The target was a PqqD family protein from a Myxococcales bacterium.

Target sequence: MSQINLPQRSQMASFERFDGEMIVVKSDEAVMRVLNPVGAFIFERLDGRMNLNDLVQAITETFAVSPEVATADLERFIEDLSRRGLLAADRV

Starting binder, a nanobody numbered sequentially along its chain: EVQLVESGGGLVQAGGFLRLSCELRGSTSSNYGVAWFRQAPGKEREFVAGMSVNTLYAEFVKGRFTISRDNAKSTVYLQMSSLKPEDTAIYFCARSDSLIFDSSPESWDYWGRGTQVTVSS

A model of the two together, with the target as the first chain:
Amino acid sequence: MSQINLPQRSQMASFERFDGEMIVVKSDEAVMRVLNPVGAFIFERLDGRMNLNDLVQAITETFAVSPEVATADLERFIEDLSRRGLLAADRV
Amino acid sequence: EVQLVESGGGLVQAGGFLRLSCELRGSTSSNYGVAWFRQAPGKEREFVAGMSVNTLYAEFVKGRFTISRDNAKSTVYLQMSSLKPEDTAIYFCARSDSLIFDSSPESWDYWGRGTQVTVSS
Repeated sequence: MSQINLPQRSQMASFERFDGEMIVVKSDEAVMRVLNPVGAFIFERLDGRMNLNDLVQAITETFAVSPEVATADLERFIEDLSRRGLLAADRV
Repeated sequence: EVQLVESGGGLVQAGGFLRLSCELRGSTSSNYGVAWFRQAPGKEREFVAGMSVNTLYAEFVKGRFTISRDNAKSTVYLQMSSLKPEDTAIYFCARSDSLIFDSSPESWDYWGRGTQVTVSS
């Protein structure tokens, strides 16, 4: 039922936590990106084995947000990461 | 509906100071990113400074500008010092509701109309 696995982080992305945020640098770009605390929390957990419902629950347990807000934020964040090449490529 | 209203622009002598303000209307949340961009005539819009918890500055800033925010007033500031003629531009306030931001204009969802800063030599 809640078995949709989320994409994995790109192996080309390096990241480091600072004060609850995260700085992400992709090795083939000179662009530095900042993830806020919720983004950092999600990004650390995108290991290819996390499903949507479990991550949404983890977000709501860690931050003061509703499941509806957490789902919308997570879905947008995945799209944002995909556009920036920060996720492993899907085989289509 | 989110609206961004910049103020504080004007004409200033080189070496001078200016403080830009941006009021964010239509939201009670404070979990969003904010930024200042600028656009000089004939040039592309370029990132100046951004923040959520931590700050990010364009290299040309070199410590001359400081971004800050007052969540109680829903207001974002850009404190500008040591102004140079090349800082002459329209300055735009921007907001993103995304969990990630960078210097790309495509990262930002909402924009103000801009405020003119003119630095005379």

All structures and binding outcomes described here were computed, and none was measured.

## Step 1: Positions 52 and 104

Aspartate in place of the binder's Ser52, with glycine in place of Ser104, was predicted to destabilize the complex. Ser52, in the CDR2 loop, had hydrogen-bonded to the target's Glu21. Aspartate put a negative charge beside that glutamate, so repulsion was the likely cost. Position 104, in CDR3, made no steady target contact either way, although glycine could have loosened the loop. The starting design remained the incumbent, the best design so far.

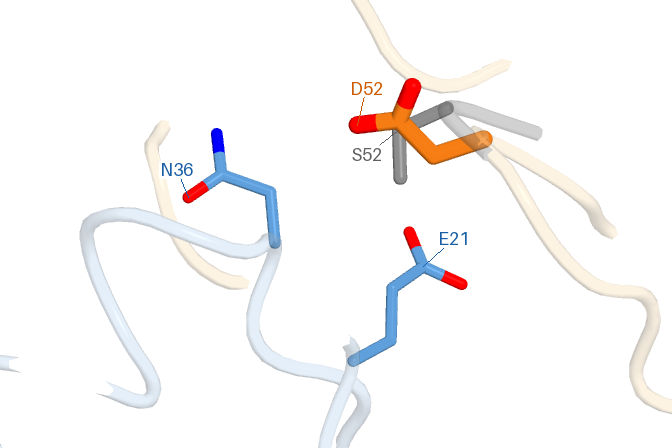
Aspartate in place of Ser52 near the target's Glu21 and Asn36, with the old side chain gray, the new one orange and target residues blue. The close-ups each come from a single predicted structure, whose polar contacts are dashed; the description keeps to bonds found in a majority of the models.

## Step 2: Position 97

Glycine in place of Asp97 in CDR3 was predicted to destabilize the complex greatly and was discarded. Both residues only grazed the target's Arg76, and the binder's Asn31 even gained a backbone hydrogen bond to the target's Asn36. The contacts did not explain the loss; perhaps aspartate had helped hold CDR3 in shape.

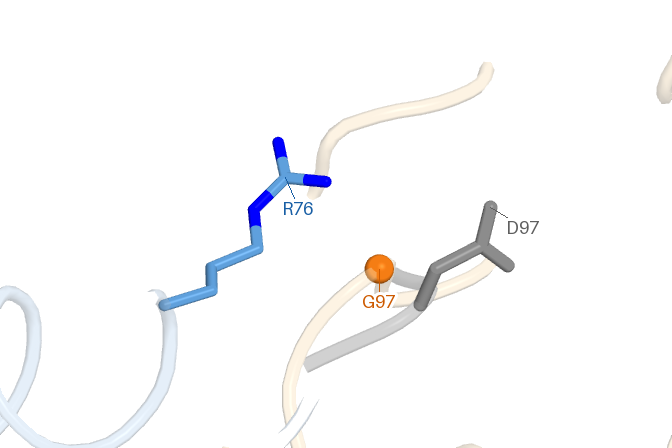
Glycine in place of Asp97, beside the target's Arg76.

## Step 3: Positions 96 and 101

Two CDR3 mutations, glutamine in place of Ser96 and leucine in place of Phe101, strongly destabilized the modelled complex, and neither was kept. Leucine preserved the backbone-to-backbone hydrogen bond with Val34, on a target strand, but lost the ring's packing against it. Position 96 merely traded a faint contact with the target's Arg76 for one with Arg84. The lost packing was a plausible cause, though the pair could not be separated.

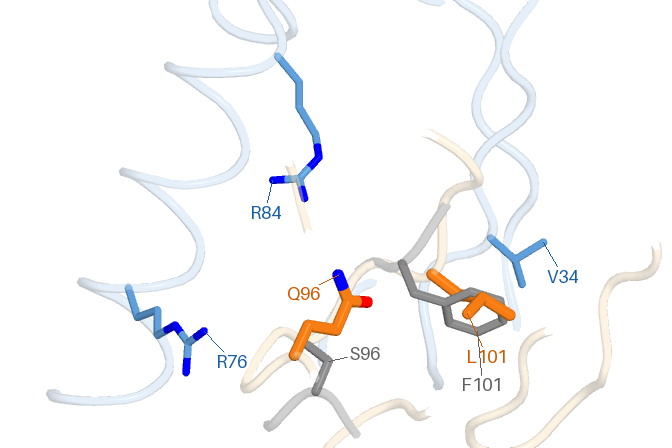
Leucine in place of Phe101 and glutamine in place of Ser96, with the target's Val34, Arg76 and Arg84.

## Step 4: Positions 54 and 99

With histidine in place of Asn54 in CDR2 and tyrosine in place of Leu99 in CDR3, the complex was predicted to be less stable, so the incumbent stood. Histidine retained one hydrogen bond to the target's Glu21 but lost a second, along with the bond to the backbone of the target's Phe18.

Tyrosine kept leucine's contacts with the target's Asn36, Val38, Gly39 and Phe77, reached Ile42 and hydrogen-bonded to Asp73. The binder's neighboring Ile100, however, lost its packing against the target's Asp80. Extra contacts at one position did not guarantee a better interface overall.

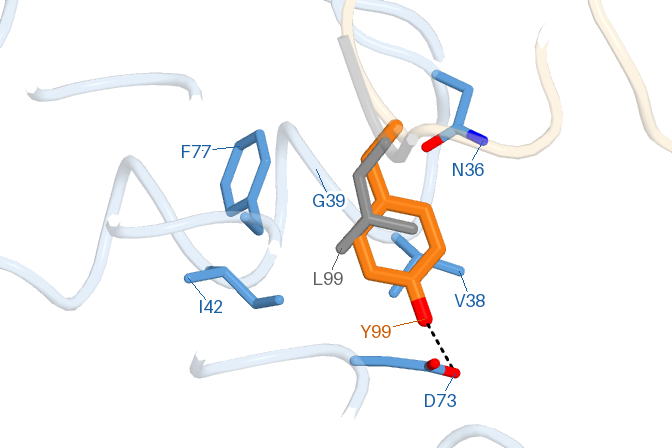
Tyrosine in place of Leu99, among the target's Asn36, Val38, Gly39, Ile42, Asp73 and Phe77.

## Step 5: Positions 52 and 53

Asparagine in place of Ser52 and isoleucine in place of Val53 were together predicted to stabilize the complex, and this design became the incumbent. Both CDR2 positions kept their hydrogen bonds to the target's Glu21. Isoleucine, one carbon larger than valine, also reached the target's Pro37, while the binder's Leu56 settled against the target's Met32. Added nonpolar contact around an intact polar anchor probably helped, but neither mutation could be credited alone.

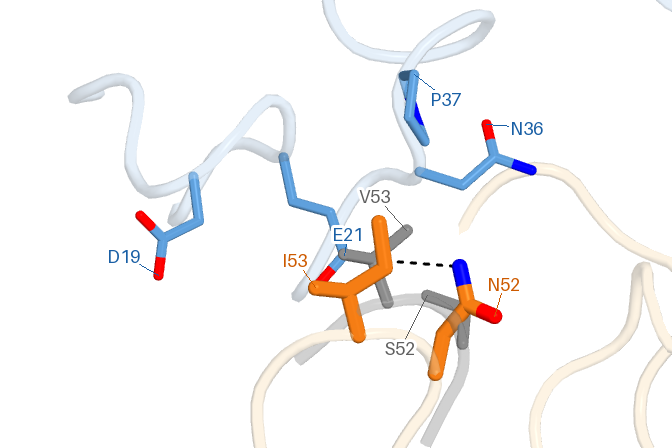
Isoleucine in place of Val53 and asparagine in place of Ser52, with the target's Asp19, Glu21, Asn36 and Pro37.

## Step 6: Position 56

Proline in place of Leu56 in CDR2 brought a large predicted destabilization and was dropped. The contact with the target's Met32 vanished, and the disruption spread along the loop. The binder's Ile53 stopped packing against the target's Glu21, and its neighbor Asn54 lost hydrogen bonds to the target's Phe18 and Glu21. Proline restricts the backbone, so it may have reshaped CDR2. New packing between the binder's Tyr57 and the target's Val34 did not compensate.

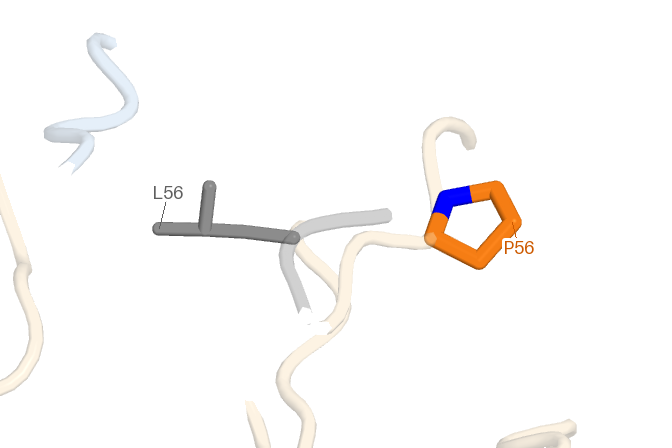
Proline in place of Leu56, with the old binder laid onto the new pose and no target residue close enough to draw.

## Step 7: Position 29

Arginine in place of Ser29 in CDR1 was predicted to stabilize the complex and was carried forward. Serine had made no lasting contact, whereas arginine formed a salt bridge with Asp73 on a target helix. Its length and positive charge apparently let it engage an acidic group beyond serine's reach.

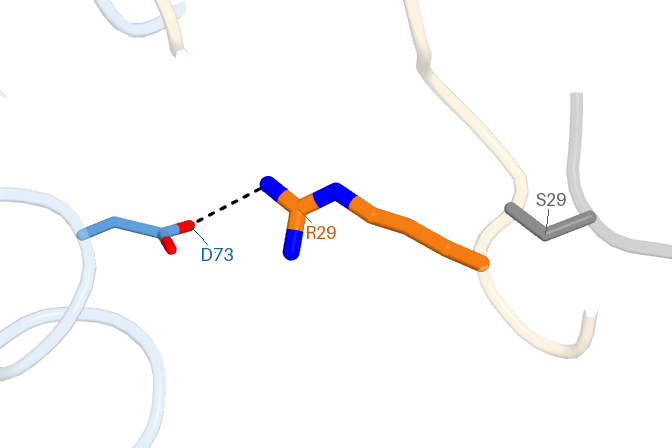
Arginine in place of Ser29 near the target's Asp73, with the old binder laid onto the new pose.

## Step 8: Positions 52 and 101

Aspartate in place of the binder's Asn52, combined with methionine in place of Phe101, was predicted to destabilize the complex severely, leaving the incumbent unchanged. As in step 1, aspartate replaced a hydrogen bond to the target's Glu21 with a nearby like charge. Methionine preserved both the backbone bond and the packing with the target's Val34. Repulsion was the more visible explanation, though losing the aromatic ring may also have mattered.

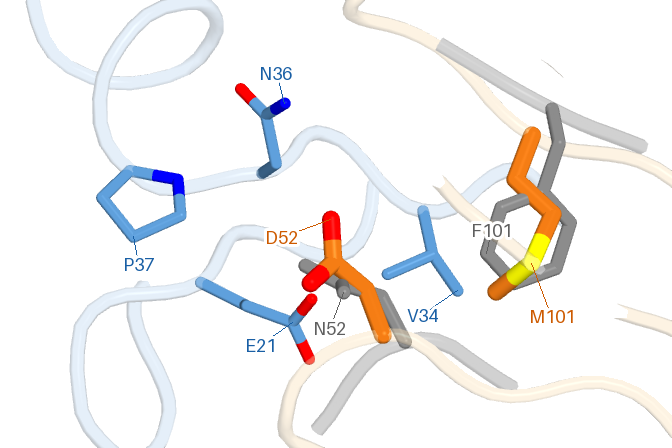
Methionine in place of Phe101 and aspartate in place of Asn52, with the target's Glu21, Val34, Asn36 and Pro37.

## Step 9: Positions 52 and 101

A binder with arginine in place of Asn52 and alanine in place of Phe101 gave a far less stable predicted complex and was set aside. Despite its complementary charge, arginine formed no salt bridge with the target's Glu21 and lay against Asn36 instead. Alanine kept the backbone bond to the target's Val34 but no longer packed there. Opposite charges need suitable geometry to pair, and arginine may have been too long for this position.

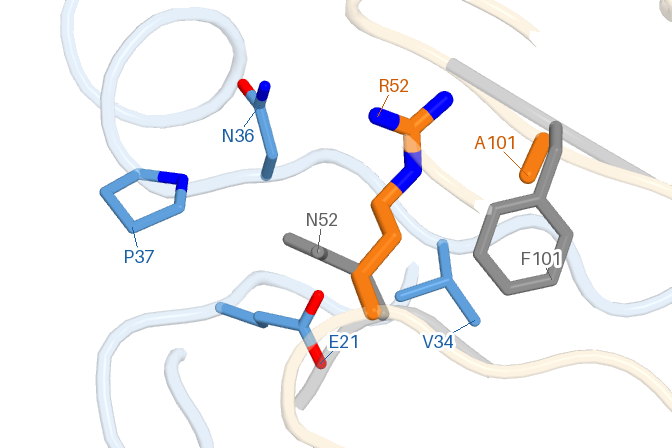
Arginine in place of Asn52 and alanine in place of Phe101, with the target's Glu21, Val34, Asn36 and Pro37.

## Step 10: Position 31

Threonine in place of Asn31 in CDR1 left the predicted stability essentially unchanged, and the incumbent was retained. Asparagine had only brushed the target's Asn36 and Pro37, and threonine made no steady contact, so there seemed to be little to lose.

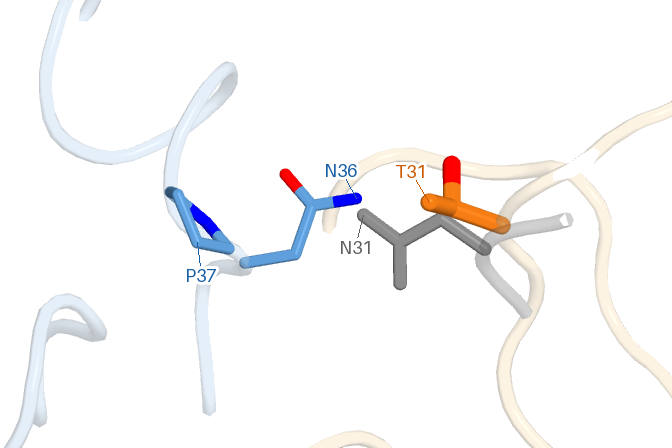
Threonine in place of Asn31, near the target's Asn36 and Pro37.

## Step 11: Positions 52 and 102

Leucine in place of Asn52 in CDR2 and glutamate in place of Asp102 in CDR3 were predicted to destabilize the complex sharply, and both were rejected. Glutamate preserved the salt bridges to the target's Arg33 and Arg84 and added packing against Arg84. Leucine, close to asparagine in size but nonpolar, gave up the hydrogen bond to the target's Glu21 and rested on Asn36. That loss was the likelier cause, although glutamate was never tested alone.

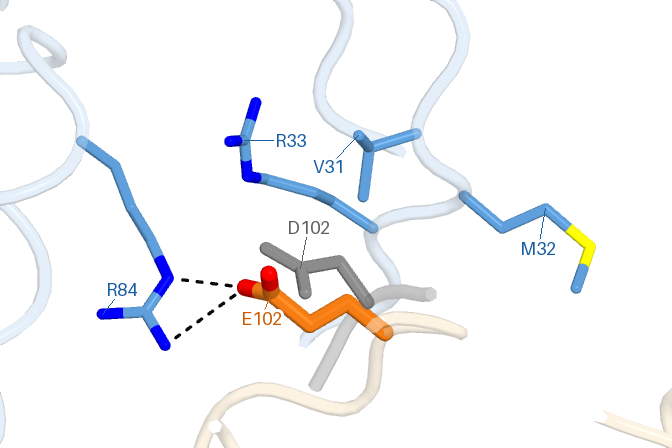
Glutamate in place of Asp102, with the target's Val31, Met32, Arg33 and Arg84.

## Step 12: Positions 29 and 53

Restoring the binder's serine in place of Arg29 and valine in place of Ile53 destabilized the computed complex, so arginine and isoleucine stayed. The reversions removed the salt bridge to the target's Asp73 and the packing against its Pro37, while the contacts with Glu21 survived. This agreed with the earlier gains without showing how much each contributed.

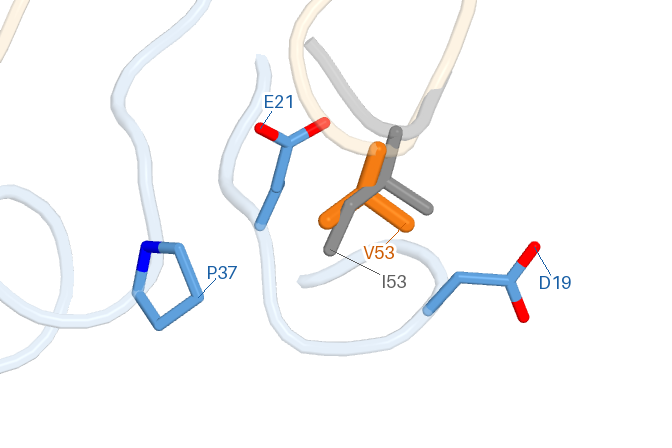
Valine in place of Ile53, with the target's Asp19, Glu21 and Pro37.

## Step 13: Positions 54 and 100

Valine in place of Asn54 in CDR2, together with methionine in place of Ile100 in CDR3, was predicted to stabilize the complex, producing a new incumbent. Valine surrendered asparagine's side-chain hydrogen bonds but kept the backbone bond to the target's Glu21 and packed against Phe18, Glu21 and Ile23. The binder's Leu56 also gained contact with the target's Val34.

Methionine left the target's Arg33 and reached Leu81, while still touching Leu35, Phe77, Asp80 and Arg84. Its flexible, unbranched chain may have fitted this partly hydrophobic patch better. Either mutation, or both, could have supplied the gain.

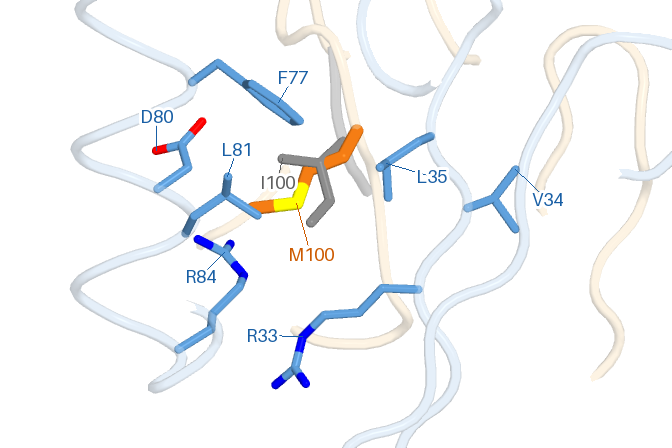
Methionine in place of Ile100, among the target's Arg33, Leu35, Phe77, Asp80, Leu81 and Arg84.

## Step 14: Position 29

Serine in place of the binder's Arg29, this time alone, was predicted to destabilize the complex, and arginine was kept. The salt bridge to the target's Asp73 disappeared again. This mirrored step 7 and indicated that arginine still contributed after the changes elsewhere.

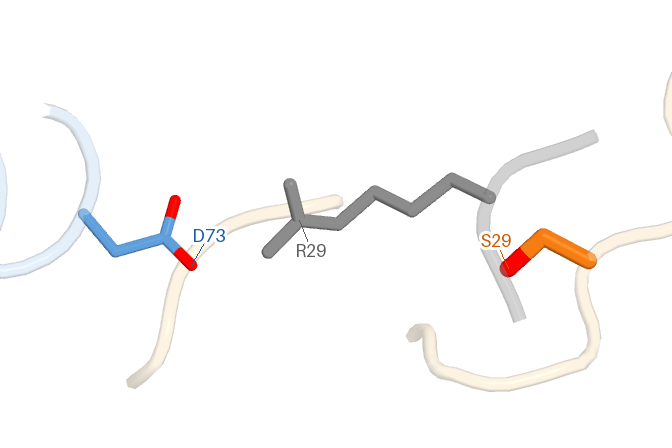
Serine in place of Arg29, near the target's Asp73.

## Step 15: Positions 99 and 100

Putting methionine in place of Leu99 and isoleucine in place of Met100 in CDR3 lowered the predicted stability, so the incumbent held. Methionine at 99 kept leucine's contacts and added the target's Ile42. Isoleucine at 100 regained the target's Arg33 but lost Leu81. The result fitted a benefit from reaching Leu81, although a cost from replacing Leu99 was also possible.

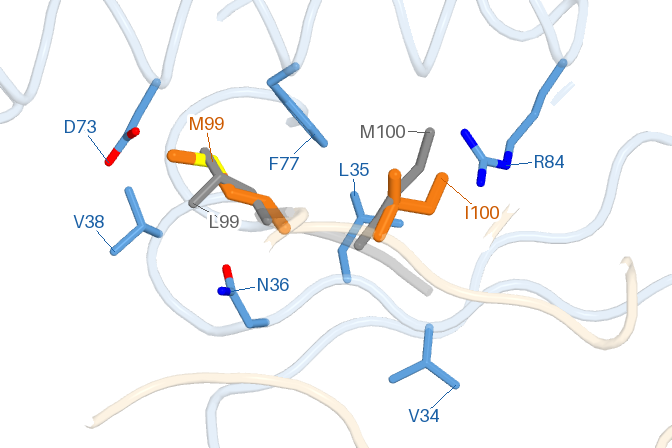
Methionine in place of Leu99 and isoleucine in place of Met100, with target residues including Leu35, Asn36, Val38, Asp73 and Phe77.

## Step 16: Positions 54 and 101

Leucine in place of the binder's Val54 and glutamine in place of Phe101 were predicted to destabilize the complex and were not adopted. Leucine kept valine's contacts and also touched the target's Val34. Glutamine maintained the backbone bond to Val34 but lost the packing, as leucine and alanine had at position 101. The recurring pattern suggested that the backbone bond was only part of phenylalanine's contribution.

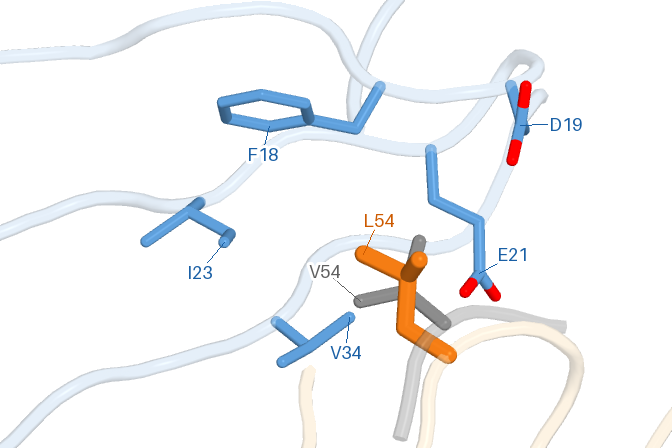
Leucine in place of Val54, with the target's Phe18, Asp19, Glu21, Ile23 and Val34.

## Step 17: Positions 56 and 109

With asparagine in place of Leu56 in CDR2 and lysine in place of Asp109 in CDR3, the modelled complex was greatly destabilized, and the pair was discarded. Polar asparagine scarcely reached the target's Met32 and Val34, where leucine had packed. Lysine reversed the charge at 109 and removed the salt bridge to the target's Arg76. The binder's Ser98 also lost its hydrogen bond to the target's Asp80, so losses in both loops probably added up.

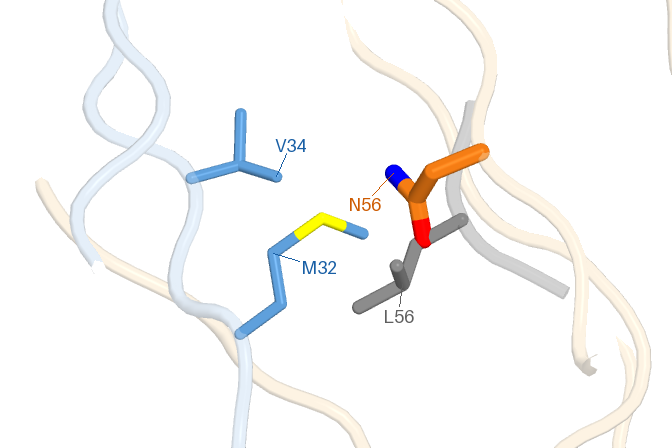
Asparagine in place of Leu56, beside the target's Met32 and Val34.

## Step 18: Positions 52 and 98

Phenylalanine in place of Asn52 in CDR2 and tyrosine in place of Ser98 in CDR3 were predicted to destabilize the complex strongly, and neither was retained. Phenylalanine lay against the target's Glu21, Val34, Leu35 and Asn36 but made no hydrogen bond. Tyrosine still hydrogen-bonded to the target's Asp80 and added packing against Arg76, Phe77 and Asp80. Meanwhile, the binder's Leu99 lost packing with the target's Asn36, and its neighbor Met100 with the target's Asp80 and Leu81. The bulky rings may have displaced these well-seated residues.

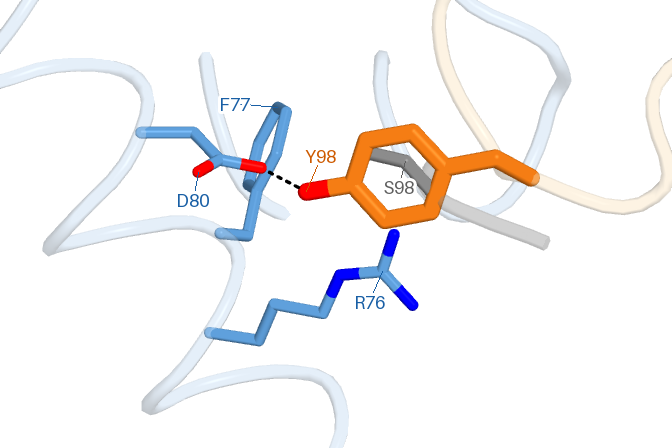
Tyrosine in place of Ser98, with the target's Arg76, Phe77 and Asp80.

## The final design and what the predictions favored

The best design was the incumbent from step 13, carrying Arg29, Asn52, Ile53, Val54 and Met100. Its complex was predicted to be far more stable than that of the starting nanobody.

Final sequence: EVQLVESGGGLVQAGGFLRLSCELRGSTRSNYGVAWFRQAPGKEREFVAGMNIVTLYAEFVKGRFTISRDNAKSTVYLQMSSLKPEDTAIYFCARSDSLMFDSSPESWDYWGRGTQVTVSS

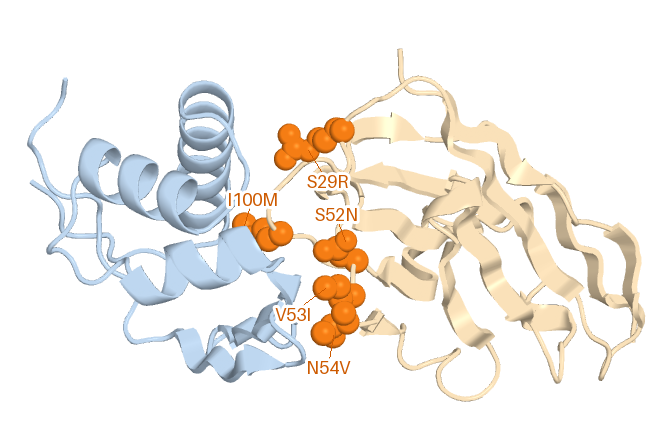
The whole final complex, with the target pale blue, the binder pale orange and the side chains that differ from the start as orange spheres.

The predictions favored a CDR3 with a hydrophobic center. The binder's Leu99 and Phe101 made backbone hydrogen bonds to the target's Asn36 and Val34 and packed alongside them. Between these two, methionine at 100 reached the target's Leu35, Phe77 and Leu81. Around this center, the favored design matched the target's charges: arginine at binder position 29 faced Asp73, aspartate at 102 faced Arg33 and Arg84, and aspartate at 109 faced Arg76. Small serines at 98 and 107 added hydrogen bonds to the target's Asp80 and Arg84.

In CDR2, the predictions favored a small, neutral hydrogen-bonding side chain at 52 for the target's Glu21, followed by aliphatic residues at 53, 54 and 56. They disfavored glycine at 97 and proline at 56, each tested alone. On the less direct evidence of paired mutations, they also argued against charged or hydrophobic residues at 52, a bulky ring at 98, a polar residue at 56, a positive charge at 109, and replacing the binder's Leu99 or Phe101.